The starting design is an antibody Fv directed at a kinesin light chain-like protein from Astrocoeniina, possibly a single domain of it.

Target sequence: MGDLKKAKHCHERALDVRLEKLGPEHVNVAVSYNNLGLVHQHQGDLKQAKDYHERALDVRLKKLEPEHVDVPSSYNNLGTVHEQLGDLKQAKDCHERALDVRLKKLGPEHVDVPISYNNLGVVHKQLAG

Starting design: VH: QVQLVQSGAEVKKPGSSVKVSCKASGYKLTYYDIHWVRQAPGQGLEWMGWIDPYDDDTQYNEKFKGRVTITADKSTSTAYMELSSLRSEDTAVYYCARIDFKKAYWGQGTTVTVSS VL: DIQMTQSPSSLSASVGDRVTITCKASQNIGKGVAWYQQKPGKAPKSLISSFGYRASGVPSRFSGSGSGTDFTLTISSLQPEDFATYFCQQRYSRRYTFGQGTKVEIK

Computed backbone of the complex, before any changes:
């Protein structure tokens, strides 16, 4: 029995409890959406992963300031899903959005900024052919 | 089945206050924010503020901060917006709204007329 | 605050025409734009939510596109019931802001 199947089951249970106790627009529900997005990415269920990451971003934008560290994290995760789907223009836009927020809020010397530059580098290489 | 039903039209004098109600049905009020948006005659939509009825957290447009108070009553599933120190330029239709991932639900609007 | 600048402010078109309305954000908002239709005397009605999702019950002739700062609402074949004012809304910040509106008049 794969650990990924067990991870998915645990995250689904957490989501169910959080939806019932907290409601669909709580930040802890966004954490569950994010975790399920990552599991579905690993399983190759990329359209489902995209939906979960979009839902996480929607909640985070409603409940957090746009500069909160979880916001560019969601853009990063969406960018990675778009890359795996072959939607390279969309992947670029997502990673640029994450980089822009990190530069404005954290500054060019922050350790999270290289993560966004690396992601953009990968996408630009793929766009070049 | 989600509905937001607002209180009726009001005519007010300058300097007074108005309190508009927004009764939510078809869902648990604490699950979603309620936003207040107004529209002056012939004008666009202007966001006033939001409340999270789960914990009563609020945020207001700076233009209205100090004059607007948004509250919620979980027991009656009703949100309220109170605007004080009314001026003639506050004449508008006031809407409550619930904004979801794929759709927004709007109240029918409450016309507030401020005249001397 | 994020300013949404909508164009044109009004337009006239014939039934069957393809209509486009644009909205420009003052900063990069990703795909965080929504579109509303408002008929005289009525509340706004959802057309398109963030990420281009069409609200339930909205005809497929309505679509939203764009990312970053430039966004477009398209009506692929204008119908008589599409006479209305259309608004964009940014959904990037929960301090919502709206475009000033585009009035669509049918010739």

Binder residues are marked HC (heavy chain) or LC (light chain), and unmarked residues belong to the target. Numbering is sequential along each chain. All structures and binding outcomes here are computed, not measured.

HC Tyr31 and HC Tyr32 rest on the target loop around Pro24, while HC Asp33 and HC Asp52 form salt bridges with Lys63. HC Phe101, LC Phe51 and LC Tyr53 gather around Glu54 on a target helix. LC Tyr92 lies against Leu61, Pro66 and Arg97, and LC Arg94 against Lys62 and Lys63.

## Trial 1: HC 99

True or false: HC I99F would boost affinity for the target.

Prediction: True, modelled affinity goes up, and the swap is carried forward. Both residues hydrogen-bond to Lys62 through their backbone. The only new contact puts LC Arg91 near the like-charged Lys62, so the contacts do not explain the gain.

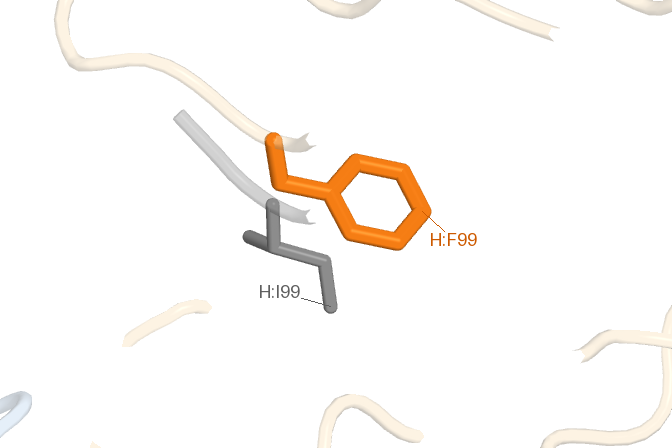
HC I99F, with the old side chain gray and the new one orange; target residues, blue in close-ups, are too distant to appear here. Dashes in these pictures mark polar contacts in a single prediction; the text goes by what most predictions agree on, which may be fewer bonds.

## Trial 2: HC 52, 100 and 102

Is binding lost with HC D52K/D100Y/K102Y?

Prediction: Yes, computed binding declines sharply. In the best design so far, HC Asp52 pairs with Lys63 and HC Lys102 with Asp51, while HC Asp100 sits near Glu25. The variant cannot be placed reliably. Removing both salt bridges and facing Lys63 with another lysine probably hurts, though no swap is isolated.

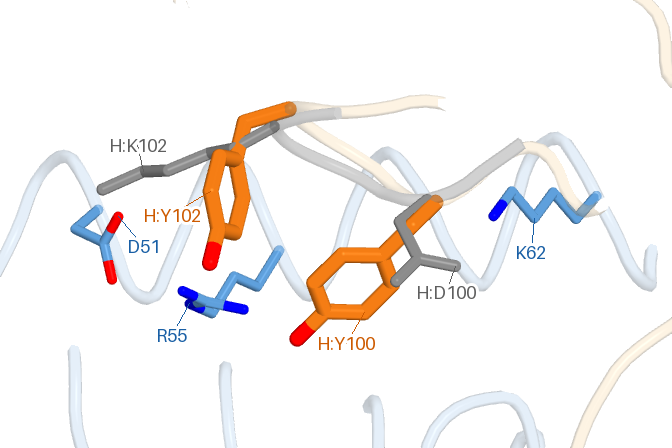
HC D100Y/K102Y laid onto the earlier pose, with target Asp51, Arg55 and Lys62.

## Trial 3: LC 91

If you tried LC R91F, what would you anticipate for binding?

Prediction: A decline in modelled binding. Phenylalanine nestles against Lys62, replacing an arginine whose charge seemed ill suited there. Elsewhere, LC Phe51 gains contact with Asp58, but HC Tyr31 loses its hydrogen bond to the Glu20 backbone, which may help offset the local benefit.

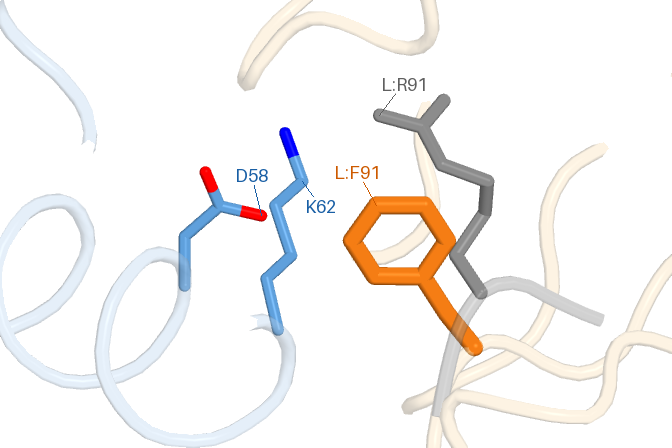
LC R91F beside target Asp58 and Lys62.

## Trial 4: HC 99, LC 51 and 94

If we swap in HC F99Y/LC F51I/LC R94G, does the binder hold on any differently?

Prediction: Yes, it is expected to lose much of its hold, and no dependable pose emerges. LC Phe51 covers Glu54 and Leu57, and LC Arg94 hydrogen-bonds to the Lys62 backbone. Isoleucine and glycine plausibly leave gaps there, but the three effects cannot be separated.

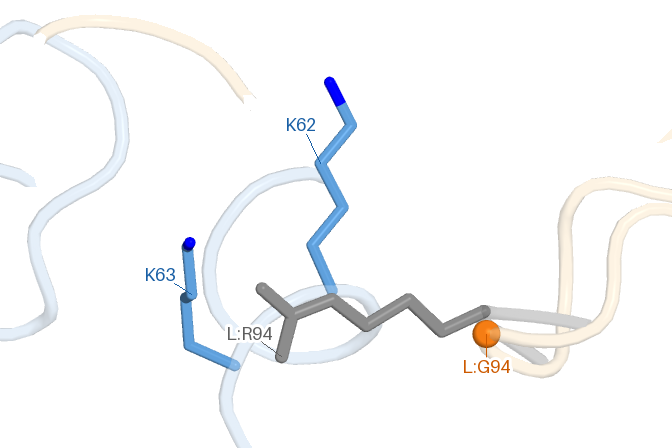
LC R94G laid onto the earlier pose, with target Lys62 and Lys63.

## Trial 5: HC 31

I'm deciding whether to order HC Y31E. Does it bind better or worse than the best design so far?

Prediction: Far worse; computed binding drops, and the binder's placement becomes uncertain. The tyrosine lies on Gly23 and Pro24 and hydrogen-bonds to the Glu20 backbone. Glutamate has no ring to set against proline, and its charge may be unwelcome near Glu20 and Glu25.

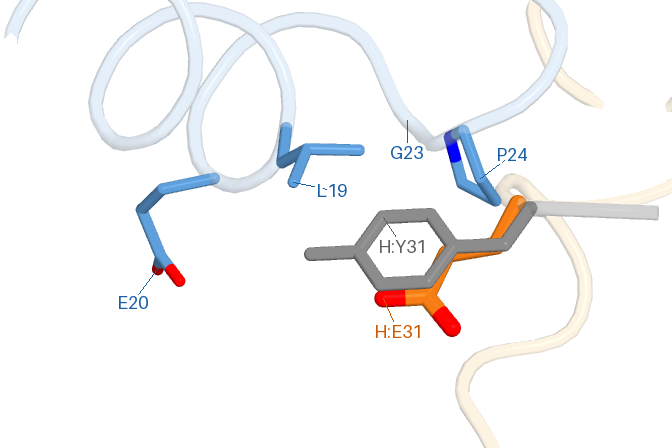
HC Y31E with target Leu19, Glu20, Gly23 and Pro24.

## Trial 6: HC 31, 32 and 101

True or false: HC Y31R/Y32L/F101Y would boost affinity.

Prediction: False; predicted affinity falls steeply, with no clear binding pose. The original tyrosines cover Gly23 through Glu25, and HC Phe101 lies along Glu54, Arg55 and Asp58. Taking both rings off the loop may be costly, but this result cannot judge any swap individually.

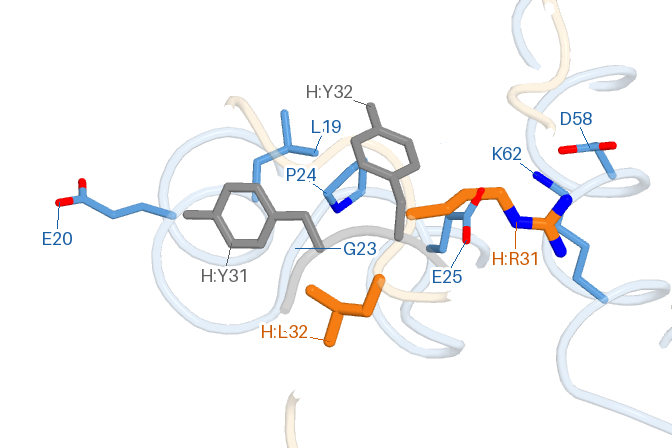
HC Y31R/Y32L laid onto the earlier pose, with target Leu19, Glu20, Gly23, Pro24, Glu25, Asp58 and Lys62.

## Trial 7: HC 33

Is binding lost with HC D33W?

Prediction: Yes, modelled binding declines heavily. The aspartate forms a salt bridge with Lys63, despite sitting near the like-charged Glu25. Tryptophan removes that charge and adds bulk, either of which could explain why the variant finds no convincing fit.

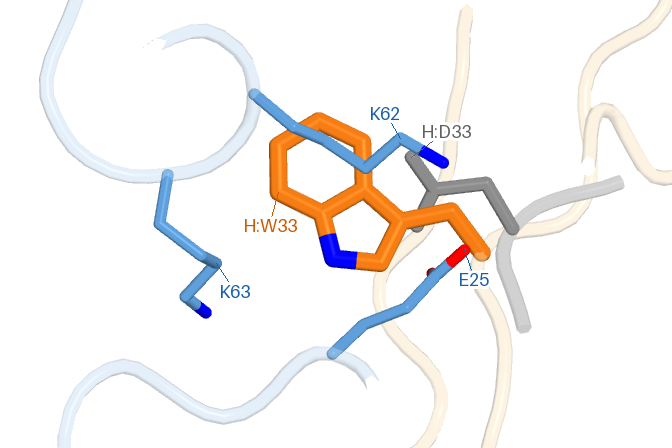
HC D33W with target Glu25, Lys62 and Lys63.

## Trial 8: LC 53

If you tried LC Y53T, what outcome would you anticipate?

Prediction: A large decline in computed binding, leaving the pose unresolved. The tyrosine both leans on Glu54 and hydrogen-bonds to it. Threonine also has a hydroxyl, but is probably too short to deliver it there.

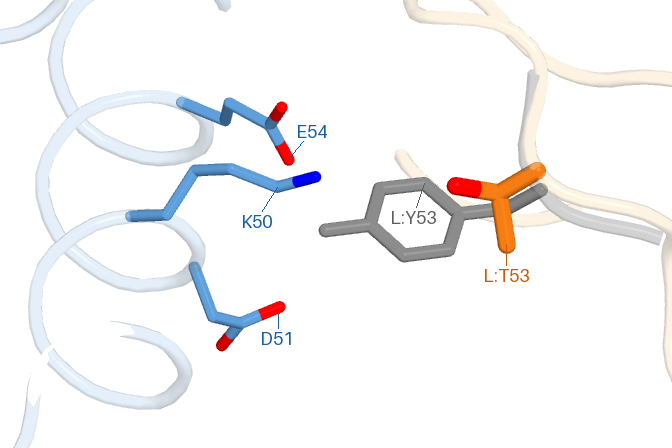
LC Y53T with target Lys50, Asp51 and Glu54.

## Trial 9: HC 32 and 101, LC 51

If we swap in HC Y32D/HC F101M/LC F51T, does the binder's hold change?

Prediction: Yes, its predicted hold is far weaker, and its position is unclear. One aromatic ring leaves Pro24 and Glu25, and two leave the helix around Glu54. Lost packing and a new acid near Glu25 may both contribute.

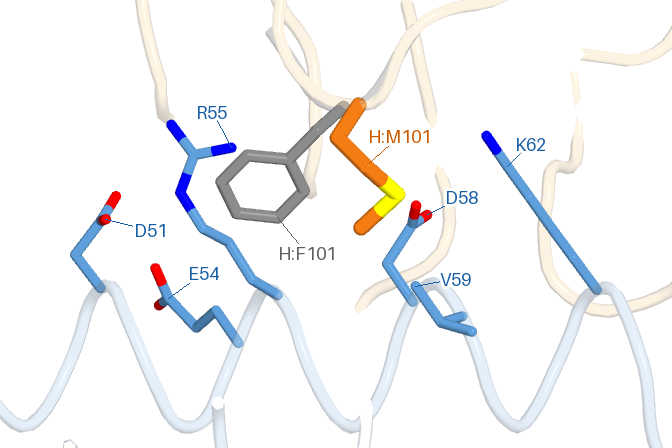
HC F101M laid onto the earlier pose, with target Asp51, Glu54, Arg55, Asp58, Val59 and Lys62.

## Trial 10: LC 53

I'm considering ordering LC Y53V. Does it bind better or worse than the best design so far?

Prediction: Much worse; modelled binding drops, with no trustworthy pose. Valine cannot reproduce tyrosine's hydrogen bond to Glu54. Together with the threonine result, this suggests that short, branched side chains fit poorly here, whether polar or not.

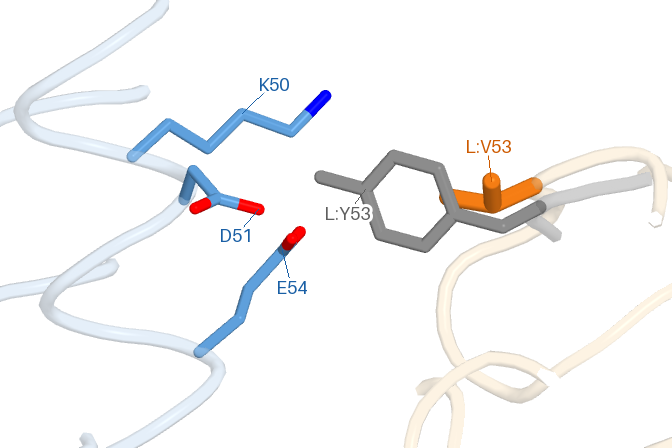
LC Y53V with target Lys50, Asp51 and Glu54.

## Trial 11: HC 33

True or false: HC D33E would raise affinity.

Prediction: False; computed affinity goes far down, and the complex is poorly defined. Glutamate keeps the charge that pairs with Lys63 but is one carbon longer. Since tryptophan also fares badly, the site seems to need aspartate's compact shape.

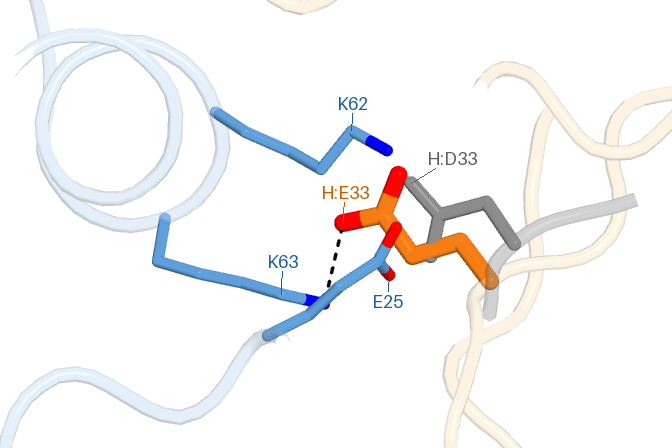
HC D33E with target Glu25, Lys62 and Lys63.

## Trial 12: HC 54

Is binding lost with HC Y54K?

Prediction: No, predicted binding improves, and the swap joins HC I99F in the best design so far. Tyrosine only grazes Leu22, whereas lysine hydrogen-bonds to its backbone. A flexible side chain tipped with a hydrogen-bond donor may reach that carbonyl more easily.

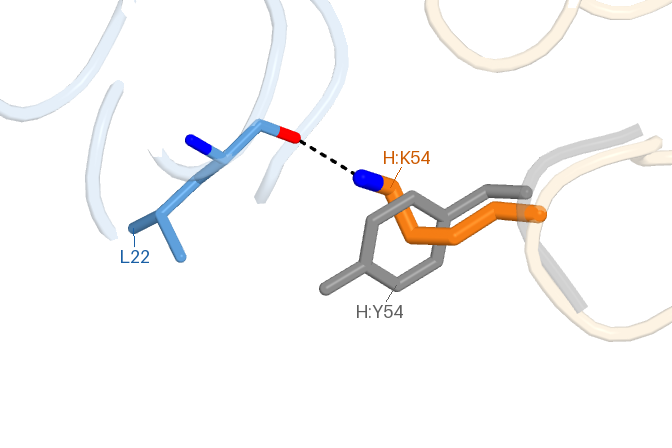
HC Y54K beside target Leu22.

## Trial 13: HC 31 and 101, LC 96

If you tried HC Y31P/HC F101W/LC Y96S, what would you anticipate?

Prediction: A steep decline in modelled binding, without a reliable pose. Proline removes the aromatic surface on Gly23 and Pro24, and tryptophan may crowd Glu54, Arg55 and Asp58. LC Tyr96 only brushes Lys62, but its replacement could matter too.

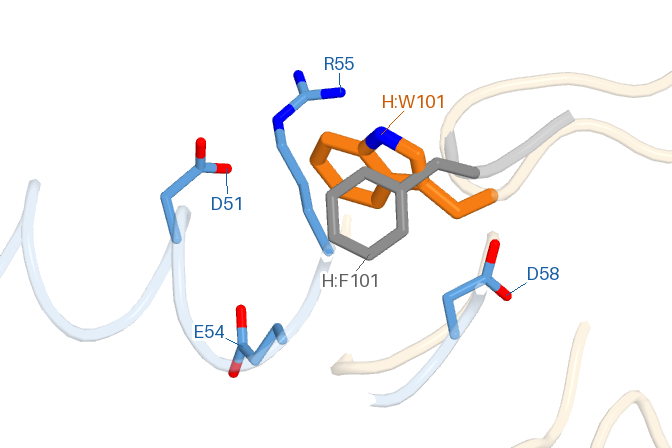
HC F101W laid onto the earlier pose, with target Asp51, Glu54, Arg55 and Asp58.

## Trial 14: HC 31 and 52, LC 51

If we swap in HC Y31H/HC D52E/LC F51N, does the binder hold on differently?

Prediction: Yes, it is expected to hold far less well, and where it sits is uncertain. The swaps shrink the ring on Pro24, lengthen an acid paired with Lys63 and remove the ring on Leu57. Any of these could disturb the fit.

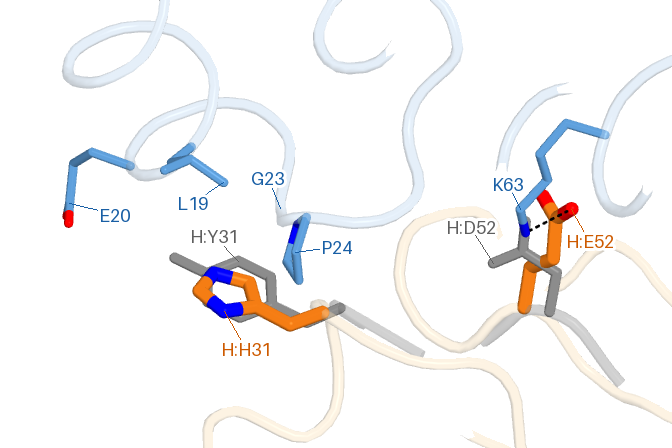
HC Y31H/D52E with target Leu19, Glu20, Gly23, Pro24 and Lys63.

## Trial 15: LC 51

I'm deciding whether to order LC F51N alone. Does it bind better or worse than the best design so far?

Prediction: Worse; computed binding drops. Asparagine still touches Glu54 but gives up Leu57, a likely loss of hydrophobic packing. Elsewhere, LC Tyr92 gains contact with Tyr75, LC Asn28 leaves Arg97, and LC Lys31 approaches the like-charged Lys50.

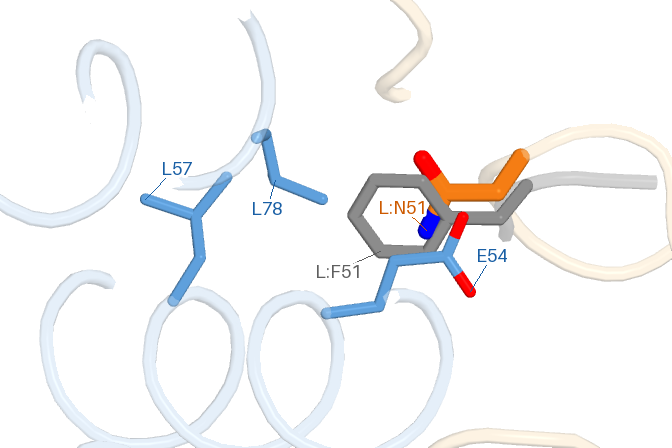
LC F51N with target Glu54, Leu57 and Leu78.

## Trial 16: LC 51

True or false: LC F51S would boost affinity.

Prediction: False; predicted affinity drops sharply, and no credible pose remains. Serine is smaller than asparagine and probably covers even less of the Glu54 and Leu57 patch that phenylalanine occupies.

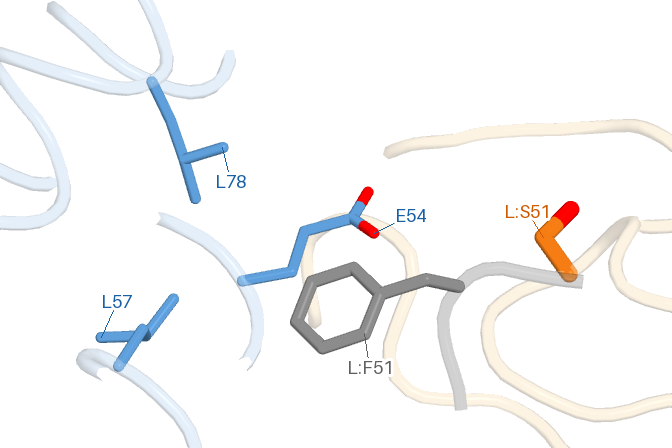
LC F51S with target Glu54, Leu57 and Leu78.

## Trial 17: HC 101, LC 32 and 91

Is binding lost with HC F101Y/LC G32P/LC R91F?

Prediction: No, modelled binding improves, and all three swaps are kept. HC Tyr101 preserves the ring's contacts with Glu54, Arg55 and Asp58 and adds hydrogen bonds to Asp51 and Glu54, natural partners for a hydroxyl. LC Phe91 lies against Leu61 and Lys62, removing a like-charge pairing. LC Pro32, like the glycine it replaces, makes no lasting target contact, though it may stiffen its loop.

Nearby, LC Asn28 trades its contact with Arg97 for a hydrogen bond to Asp93, and the LC Ile29 backbone bonds to Tyr75. LC Lys31 meets Leu61 but loses its hydrogen bond to Gln90, and HC Lys102 loses its salt bridge to Asp51. No single swap can take the credit. Because LC R91F alone fares worse in trial 3, its effect may depend on its neighbours.

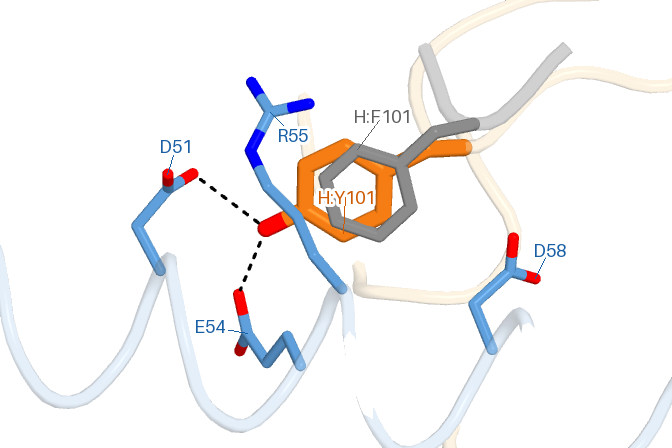
HC F101Y with target Asp51, Glu54, Arg55 and Asp58.

## Which design is best overall?

The best design carries HC I99F/Y54K/F101Y and LC G32P/R91F. It is predicted to bind far better than the start, with a confidently modelled interface. Here LC Arg94 forms a salt bridge with Glu65, while HC Lys54 sits near Lys63 and no longer shows its bond to Leu22.

Final design: VH: QVQLVQSGAEVKKPGSSVKVSCKASGYKLTYYDIHWVRQAPGQGLEWMGWIDPKDDDTQYNEKFKGRVTITADKSTSTAYMELSSLRSEDTAVYYCARFDYKKAYWGQGTTVTVSS VL: DIQMTQSPSSLSASVGDRVTITCKASQNIGKPVAWYQQKPGKAPKSLISSFGYRASGVPSRFSGSGSGTDFTLTISSLQPEDFATYFCQQFYSRRYTFGQGTKVEIK

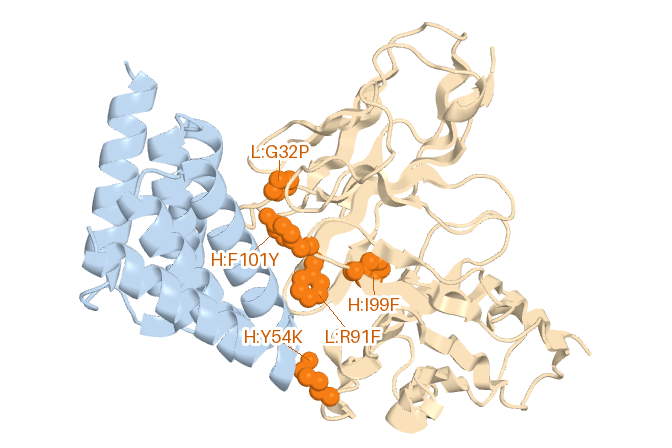
The whole final complex, with the target pale blue, the binder pale orange and side chains that differ from the start as orange spheres.

## What does this target want from a binder?

The predictions favor aromatic rings around Glu54: phenylalanine at LC 51 to reach Leu57, and hydrogen-bonding tyrosines at LC 53 and HC 101. They also favor tyrosines at HC 31 and HC 32 over the Pro24 loop, aspartates at HC 33 and HC 52 for Lys63, and arginine at LC 94. Single swaps support HC 31, HC 33, LC 51 and LC 53; the rest depend on contacts and combined swaps.

Phenylalanine at HC 99 and lysine at HC 54 each improve predicted binding, whereas HC Tyr101, LC Pro32 and LC Phe91 are supported only as a set. The predictions argue against small side chains at LC 51 or LC 53, glutamate at HC 31, and enlarging HC Asp33, even with its charge preserved.